Redesigning an antibody Fv against the toxin RelE

The starting design is an antibody Fv that sits across a helix and neighbouring strands of the addiction module toxin RelE from Candidatus Sungbacteria. All structures and binding effects here are computed, not measured.

Target sequence: MNSNGNWRISITEGARKSIKRLPRHDRERVERAIDEMEKDPFRGDVVNLKGEEDTWRRRVGSYRLLFKVLSKERAIFVREVKRRTSSTY

Starting design: VH: QVQLQQSGAELAKPGASVNLSCKASGYTYTRYYMHWVKQRPGQGLEWIGYINENYGNTSYNQQFKDKATLTADKSSSTAYMQLSRLTYEDSSVYYCARKYKWYFVLTPTEHVWGTGTTVTVSS VL: DVLMTQIPLSLPVSLGDQASISCRSSQNLPDEPFINFLEWYLQKPGQSPKLLIYKISDRASGVPDRFSGSGSGTDFTLKISRVEAEDLGVYYCFQDFVGPATFGSGTKLEIK

Predicted starting complex, target first:
């Protein structure tokens, strides 16, 4: 993994719409997390999803970012932005 | 309204270096990439590269990676391009262009181009 | 690197004609489910380029509805339903999807 170059960021329309609908504080936090991935997609609270070799999940406060990393293309594709749901009482 | 102010024309000799600047007069510089574009007289547009001004990381057209160096100063909202080892083929108009990052952008006014800086390389 | 080829290089028209400009990429530029950053610019003589179309088909602010963009994969088209004098100049497609961004070769729209 070469950490010295730019990663190109793209996003699904669904994920973009989800971000636009967030309260301003949450939107800015998620947007900043995505912007930081351009430098290094693997830094921070990130896990690889089992069964999908190029798919990762990043935690950002109350939200999860689901994204793909295409190392040959040096690209990151943000698929989903969802609120983390907890049913623990 | 956001405007991009580019530095004045440059006259240089072969082998020299020049520094071009591009200053954003608006606010919200953190939501954009700054792109640089070359256009020789009567020719098409050539993409040089961009910089993410938040983190200083860059992406270059391979043809320009040994020619151009992109930097930015967030505190002054200014992006810079240094052209090194100038040759006659570097004589061109150079544009800066601010392009929005899709995941930040809410308005269509975010694509702004500077008026260009002419660089002339002659003996 | 993605090569963008435009056809034609020169397009002479009469005012009021429909114009069609083609842009072909050397690599597939998929648009589903991801946003494709395929753009069209107009550069008038002595001016900076101006954005017309982004995301293949979305018009930028202030761009008349006689301009439309379409396409997918490797083939993209800009159409002008009724050419006006203010539409004359050089049109460029631009991809900023993956890898180094690239401009098309340009198409000059000019009066017959």
């Amino acid at each position: 993994m070469n950490s010295n170059g730019n990663w190109r960021i793209s996003i699904t329309e669904g994920a973009r719409k989800s971000i636009k609908r967030l309260p301003r504080h949450d939107r800015e936090r998620v947007e900043r997390a995505i912007d930081e991935m351009e430098k290094d997609p693997f830094r921070g609270d990130v896990v690889n999803l089992k069964g999908e070799e190029d798919t990762w999940r990043r935690r950002v406060g109350s939200y999860r970012l689901l994204f793909k990393v295409l190392s040959k293309e040096r690209a990151i594709f943000v698929r989903e932005v969802k609120r983390r749901t907890s049913s623990t009482y | 309204q956001v405007q991009l102010q580019q530095s004045g024309a440059e006259l240089a000799k072969p082998g020299a270096s020049v520094n071009l600047s591009c200053k954003a007069s608006g606010y919200t510089y953190t939501r954009y990439y700054m792109h640089w574009v070359k256009q020789r007289p009567g020719q098409g547009l050539e993409w040089i590269g961009y910089i993410n001004e938040n983190y200083g990381n860059t992406s270059y057209n391979q043809q320009f990676k040994d020619k151009a160096t992109l930097t930015a100063d967030k505190s002054s909202s200014t992006a810079y391009m240094q052209l090194s080892r100038l040759t006659y083929e570097d004589s061109s108009v150079y544009y800066c262009a601010r392009k929005y990052k899709w995941y930040f952008v809410l308005t269509p006014t975010e694509h702004v181009w500077g008026t260009g800086t002419t660089v002339t390389v002659s003996s | 690197d993605v090569l963008m080829t435009q056809i034609p290089l020169s397009l002479p028209v009469s005012l009021g004609d429909q114009a069609s400009i083609s842009c072909r990429s050397s690599q597939n530029l998929p648009d589903e489910p991801f946003i494709n950053f395929l753009e069209w610019y107009l550069q008038k003589p002595g001016q900076s380029p101006k954005l017309l179309i982004y995301k293949i088909s979305d018009r930028a602010s202030g761009v008349p509805d006689r301009f439309s963009g379409s396409g997918s994969g490797t083939d993209f088209t800009l159409k002008i339903s009724r050419v006006e004098a203010e539409d004359l100049g050089v049109y460029y497609c631009f991809q900023d999807f993956v890898g180094p961004a690239t401009f098309g070769s340009g198409t000059k729209l000019e009066i017959k």

Binder residues carry H: or L: for the heavy or light chain, and target residues have no prefix. Numbering is sequential along each chain.

The heavy chain faces the acidic helix, where H:Asn52 hydrogen-bonds to Asp35 and Glu38 and H:Lys101 forms a salt bridge with Asp35. The light chain follows a strand, with L:Asp96 pairing with Arg8 and L:Ile35 bonding backbone to backbone with Ile11.

Predicted summary for H:L106T + L:P33E + L:V98F + L:G99L: an improvement. In CDR-L3, small residues that only grazed Arg8 give way to L:Phe98 against Glu73 and L:Leu99 against Asn6 and Arg8. L:Glu33 trades proline's Thr12 contact for a backbone hydrogen bond with Glu13, and H:Thr106 newly reaches Arg27. Broader surface coverage may explain the gain, though no substitution can be credited alone. This candidate becomes the running best.

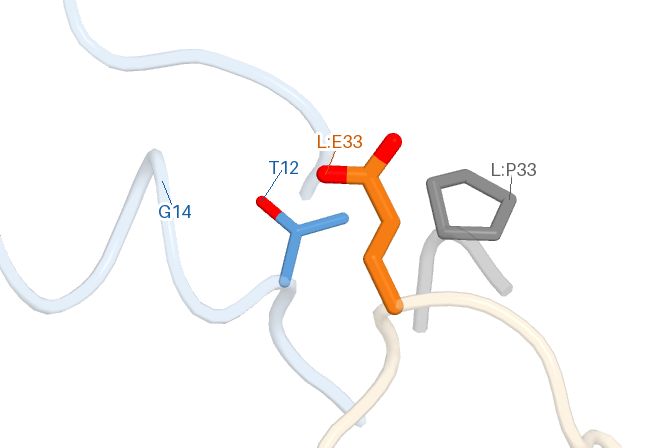
L:P33E near Thr12 and Gly14, with the old side chain gray, the new one orange and target residues blue. These views use one predicted model apiece and draw its polar contacts as dashes; a bond that most other predictions lack is treated as absent in the text.

H:T30V + H:N57G + L:I35T + L:F97W on the target: probable impairment in the model. Glycine removes the hydrogen bonds from H:Asn57 to Asn6 and Glu38, and L:Thr35 loses isoleucine's backbone bonds to Ser10 and Ile11. L:Trp97 fits more closely against Arg8, Ser10 and Ala75, apparently without making up for those losses.

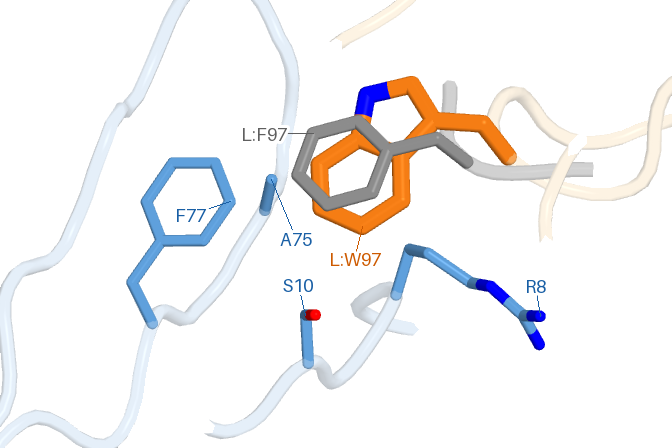
L:F97W with Arg8, Ser10, Ala75 and Phe77.

If H:N54R + H:Y55S + L:D31F is introduced, the predicted verdict for binding is improvement. The pose shifts, and in CDR-H2 H:Arg54 replaces a hydrogen bond to Asp35 with salt bridges to Glu31 and Asp35. A positive charge plausibly suits this acidic patch despite nearby Arg32. H:Ser55 gives up tyrosine's packing along the helix, and L:Phe31, like the aspartate before it, makes no lasting contact. All three are carried forward.

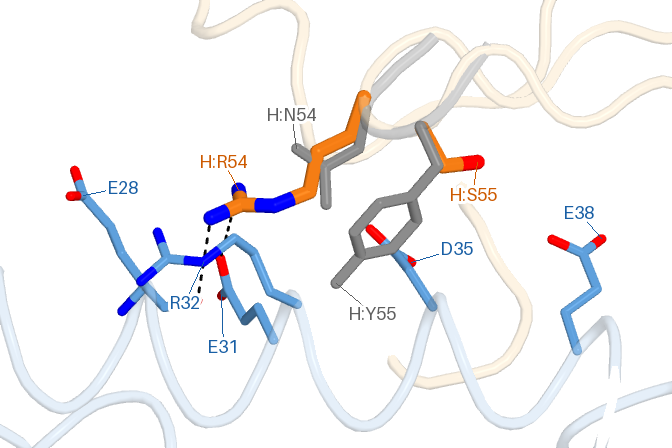
H:N54R + H:Y55S near Glu31, Arg32 and Asp35, with the old binder laid onto the new pose.

The computed verdict on H:Y33Q + H:N52R + H:T107Y is sharply reduced binding. H:Gln33 loses tyrosine's hydrogen bond and packing with Glu38. H:Arg52 turns the hydrogen bonds with Asp35 and Glu38 into salt bridges, but the pose moves and bonds to Asn4 and Asn6 disappear. Complementary charge alone seems insufficient here.

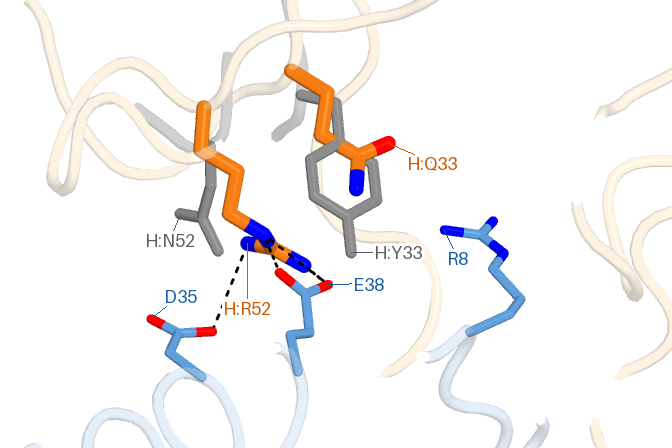
H:N52R + H:Y33Q with Arg8, Asp35 and Glu38.

H:T30Y + H:Y50L + L:L99H probably impairs binding, according to the prediction. Leucine cannot make the side-chain hydrogen bonds that H:Tyr50 offers Asn6 and Glu38, which is one likely cost. L:His99 stays against Arg8 but drops a backbone bond to Asn2, while H:Tyr30 remains off the interface.

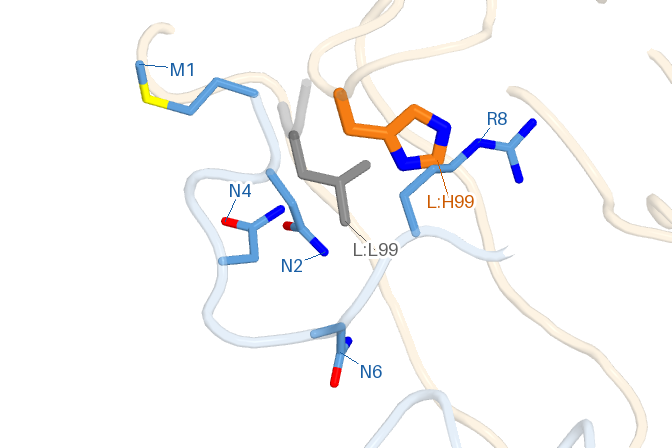
L:L99H with Asn2, Asn4, Asn6 and Arg8.

Predicted summary for H:N52Q + H:T107F + L:L99W: a large setback. Glutamine keeps the amide of H:Asn52 but is longer, and in the shifted pose it bonds to neither Asp35 nor Glu38. That suggests reach matters as well as chemistry. L:Trp99 retains the Arg8 contact without the Asn2 bond, and H:Phe107 finds no partner.

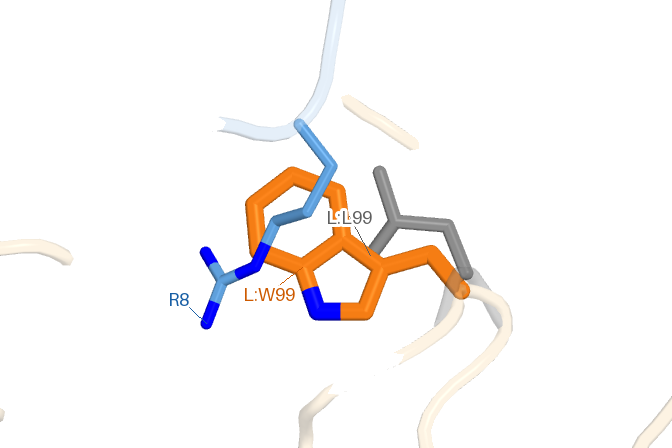
L:L99W beside Arg8, with the old binder laid onto the new pose.

H:Y103G + L:F97M + L:A101L on the target: probable improvement in the model. Glycine removes a CDR-H3 ring that rested on Ile11. The pose shifts, H:Trp102 gains contact with Asp35 and H:Phe104 with Ile19, perhaps because the loop has room to settle. L:Met97 meets Phe77 instead of Glu73 and Ala75, and L:Leu101 newly reaches Arg8. H:Tyr50 also switches its hydrogen bonding from Asn6 and Glu38 to Arg8. This becomes the running best.

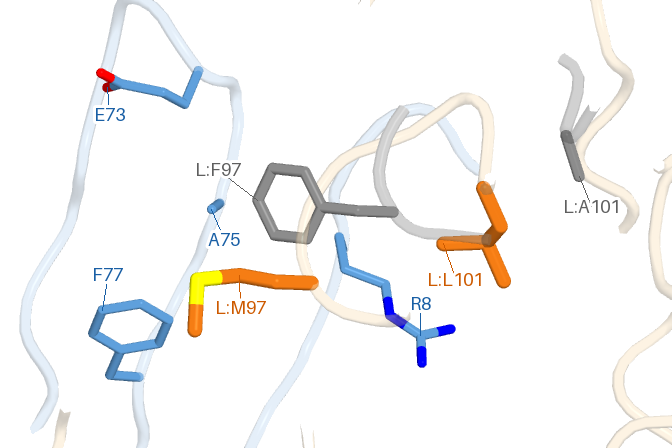
L:F97M + L:A101L with Arg8, Glu73, Ala75 and Phe77.

If H:T109E + L:N36G + L:D96S is introduced, binding is expected to stay about the same. The first two positions do not engage the target before or after. L:Ser96 loses the salt bridge to Arg8 but keeps the backbone hydrogen bond. Either that charge is dispensable, or gains such as a bridge from L:Glu33 to Arg79 offset it. The running best stands.

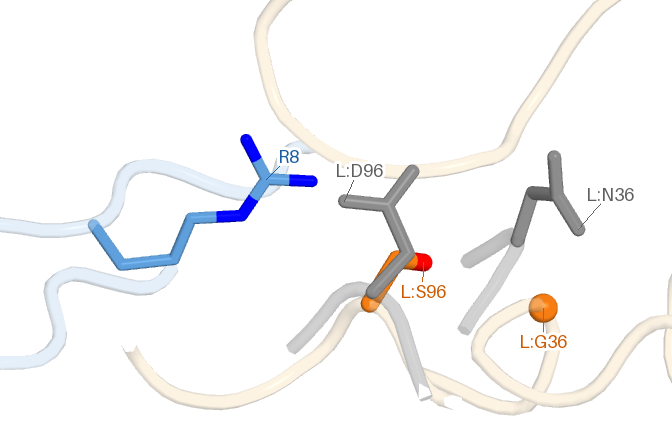
L:D96S + L:N36G with Arg8.

The computed verdict on H:Y29F + H:F104V + H:T107N is essentially unchanged binding. H:Val104 keeps phenylalanine's contact with Arg16 but not with Ile19, so a smaller hydrophobic residue appears adequate. The other two positions stay clear of the target, and nothing is kept.

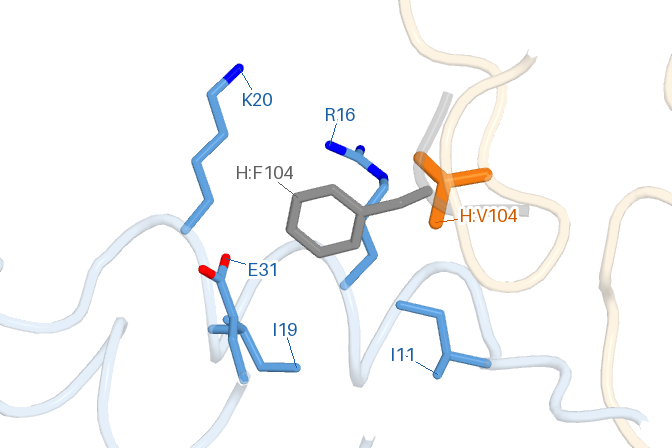
H:F104V with Ile11, Arg16, Ile19 and Lys20.

H:Y50S + H:K101G + H:T106S + L:F34Y is predicted to impair binding severely. H:Ser50 loses the hydrogen bond to Arg8, H:Gly101 loses the salt bridge to Asp35, and the pose changes. L:Tyr34 gains contact with Thr12, Phe77 and Arg79, which seems a poor exchange for polar anchors on both strand and helix.

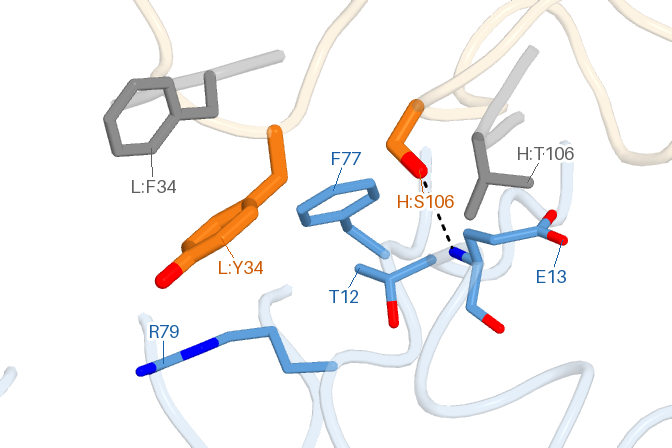
L:F34Y + H:T106S with Thr12, Phe77 and Arg79, the old binder laid onto the new pose.

Predicted summary for H:R31S + H:K101R + L:D96S: a neutral change. H:Arg101 preserves lysine's bridge to Asp35, suggesting that either positive residue serves. H:Ser31 sheds both an attraction to Glu31 and a likely repulsion from Arg27, which may cancel. L:Ser96 again holds Arg8 through its backbone only. The candidate is not adopted.

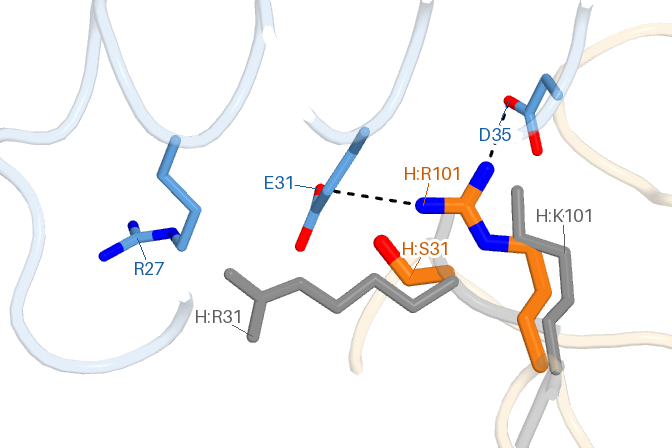
H:R31S + H:K101R with Arg27, Glu31 and Asp35.

H:R54Y + H:K101D + L:F98G on the target: probable impairment, modelled as large. Both heavy-chain positions lose their salt bridges to Asp35. H:Tyr54 merely leans on it, while H:Asp101 pairs with Arg16 in a shifted pose, possibly pushed away by the acidic helix. L:Gly98 also forfeits the ring's contacts with Glu73 and Ala75.

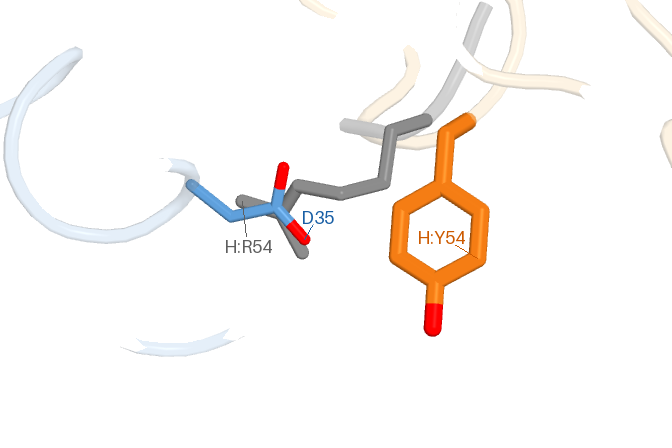
H:R54Y beside Asp35, with the old binder laid onto the new pose.

If H:K101R + H:F104I + L:I35T is introduced, the predicted verdict is no real change. H:Arg101 maintains the Asp35 bridge, and H:Ile104 keeps Arg16 while exchanging Ile19 for Ile11. L:Ile35 only brushes the strand in the running best, so threonine presumably has less to disrupt than it did earlier. These are not carried forward.

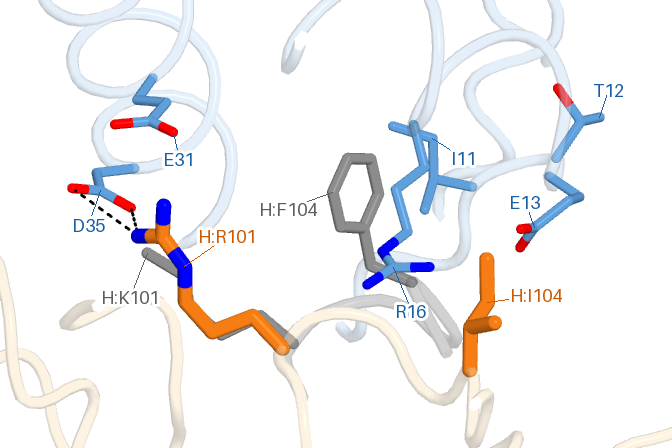
H:F104I + H:K101R with Ile11, Arg16 and Asp35, the old binder laid onto the new pose.

The computed verdict on H:Y50E + H:N52H + H:G103R is greatly reduced binding. H:Glu50 converts a hydrogen bond with Arg8 into a salt bridge, and H:Arg103 adds a bridge to Asp35. However, H:His52 loses the hydrogen bonds to Asp35 and Glu38, while H:Trp102 and H:Tyr33 stop packing against those residues. The larger side chains may crowd the helix.

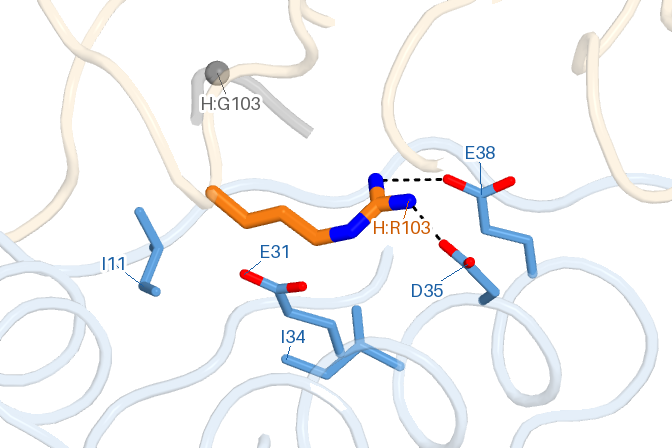
H:G103R near Glu31, Asp35 and Glu38, with the old binder laid onto the new pose.

H:N52H + H:R54N + L:F34Y probably impairs binding, as modelled. H:His52 again fails to reproduce asparagine's hydrogen bonds, and H:Asn54 lets go of Arg32 and Asp35. L:Tyr34 gains contact along Ser10, Ile11 and Thr12 and with Phe77, but the loosened hold on the helix appears to matter more.

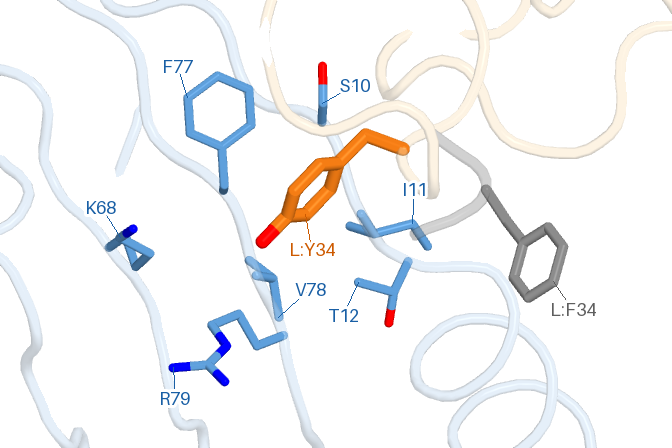
L:F34Y near Ser10, Ile11, Thr12 and Phe77, with the old binder laid onto the new pose.

Predicted summary for H:N52D + H:G103E + L:F98M: a setback. H:Asp52 puts a negative charge where a hydrogen-bond donor met Asp35 and Glu38, so repulsion is likely. The pose shifts and H:Arg54 loses its Asp35 bridge. H:Glu103 only skims Arg16, and L:Met98 keeps Glu73 but not Ala75.

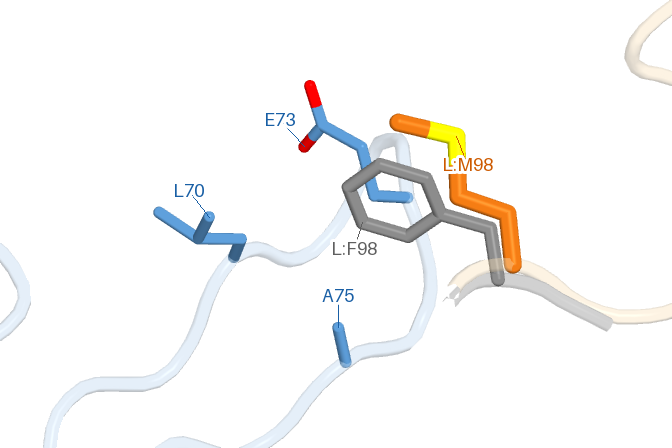
L:F98M with Leu70, Glu73 and Ala75.

H:Y50Q + H:R54Y + L:M97W on the target: probable impairment in the model. H:Gln50 loses the Arg8 hydrogen bond, and uncharged H:Tyr54 cannot form the Asp35 salt bridge. Despite its size, L:Trp97 makes only glancing contact with Phe77, where methionine sat closely. Any of these losses could contribute.

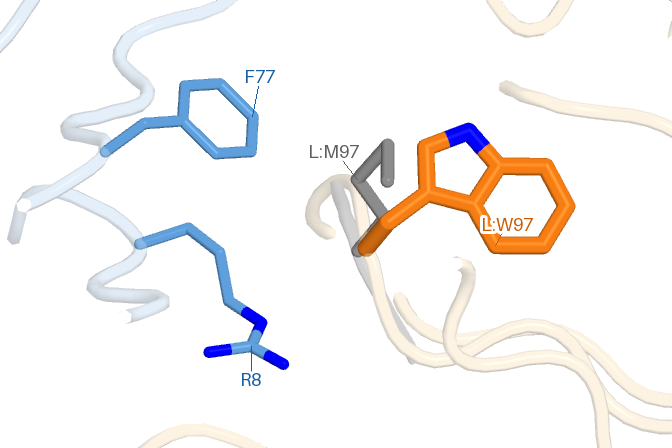
L:M97W with Arg8 and Phe77.

The overall best design carries H:N54R + H:Y55S + H:Y103G + H:L106T + L:D31F + L:P33E + L:F97M + L:V98F + L:G99L + L:A101L. It is predicted to bind far better than the start, with a confidently modelled interface.

Final design: VH: QVQLQQSGAELAKPGASVNLSCKASGYTYTRYYMHWVKQRPGQGLEWIGYINERSGNTSYNQQFKDKATLTADKSSSTAYMQLSRLTYEDSSVYYCARKYKWGFVTTPTEHVWGTGTTVTVSS VL: DVLMTQIPLSLPVSLGDQASISCRSSQNLPFEEFINFLEWYLQKPGQSPKLLIYKISDRASGVPDRFSGSGSGTDFTLKISRVEAEDLGVYYCFQDMFLPLTFGSGTKLEIK

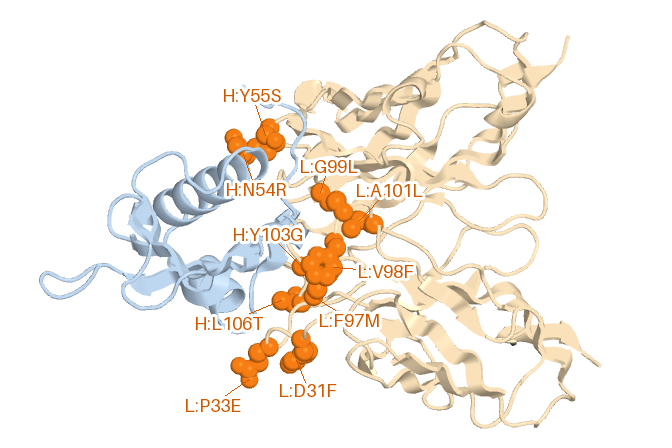
The whole final complex, with the target pale blue, the binder pale orange and side chains that differ from the start as orange spheres.

Because the substitutions come in groups, preferences at single positions are inferences. At Asp35 and Glu38, the predictions favor well-placed hydrogen-bond donors and positive charges: H:Tyr33, H:Asn52, H:Arg54, H:Asn57, and lysine or arginine at H:101. In CDR-H3 they favor H:Trp102 lying between strand and helix, glycine at H:103, and a hydrophobic residue at H:104, where phenylalanine, valine and isoleucine fare alike.

Around Arg8, the favored arrangement is a hydrogen bond from H:Tyr50, a backbone bond from L:96, whose charge looks optional, and leucines at L:99 and L:101. Nearby, L:Met97 covers Phe77 and L:Phe98 covers Glu73 and Ala75.

The predictions argue against placing acidic residues opposite the acidic helix, removing the positive charge at H:101, or putting tryptophan at L:97. Above all, they favor keeping H:Tyr50, H:Asn52 and H:Arg54, since every candidate that replaces one is predicted to bind worse, even when it gains new salt bridges.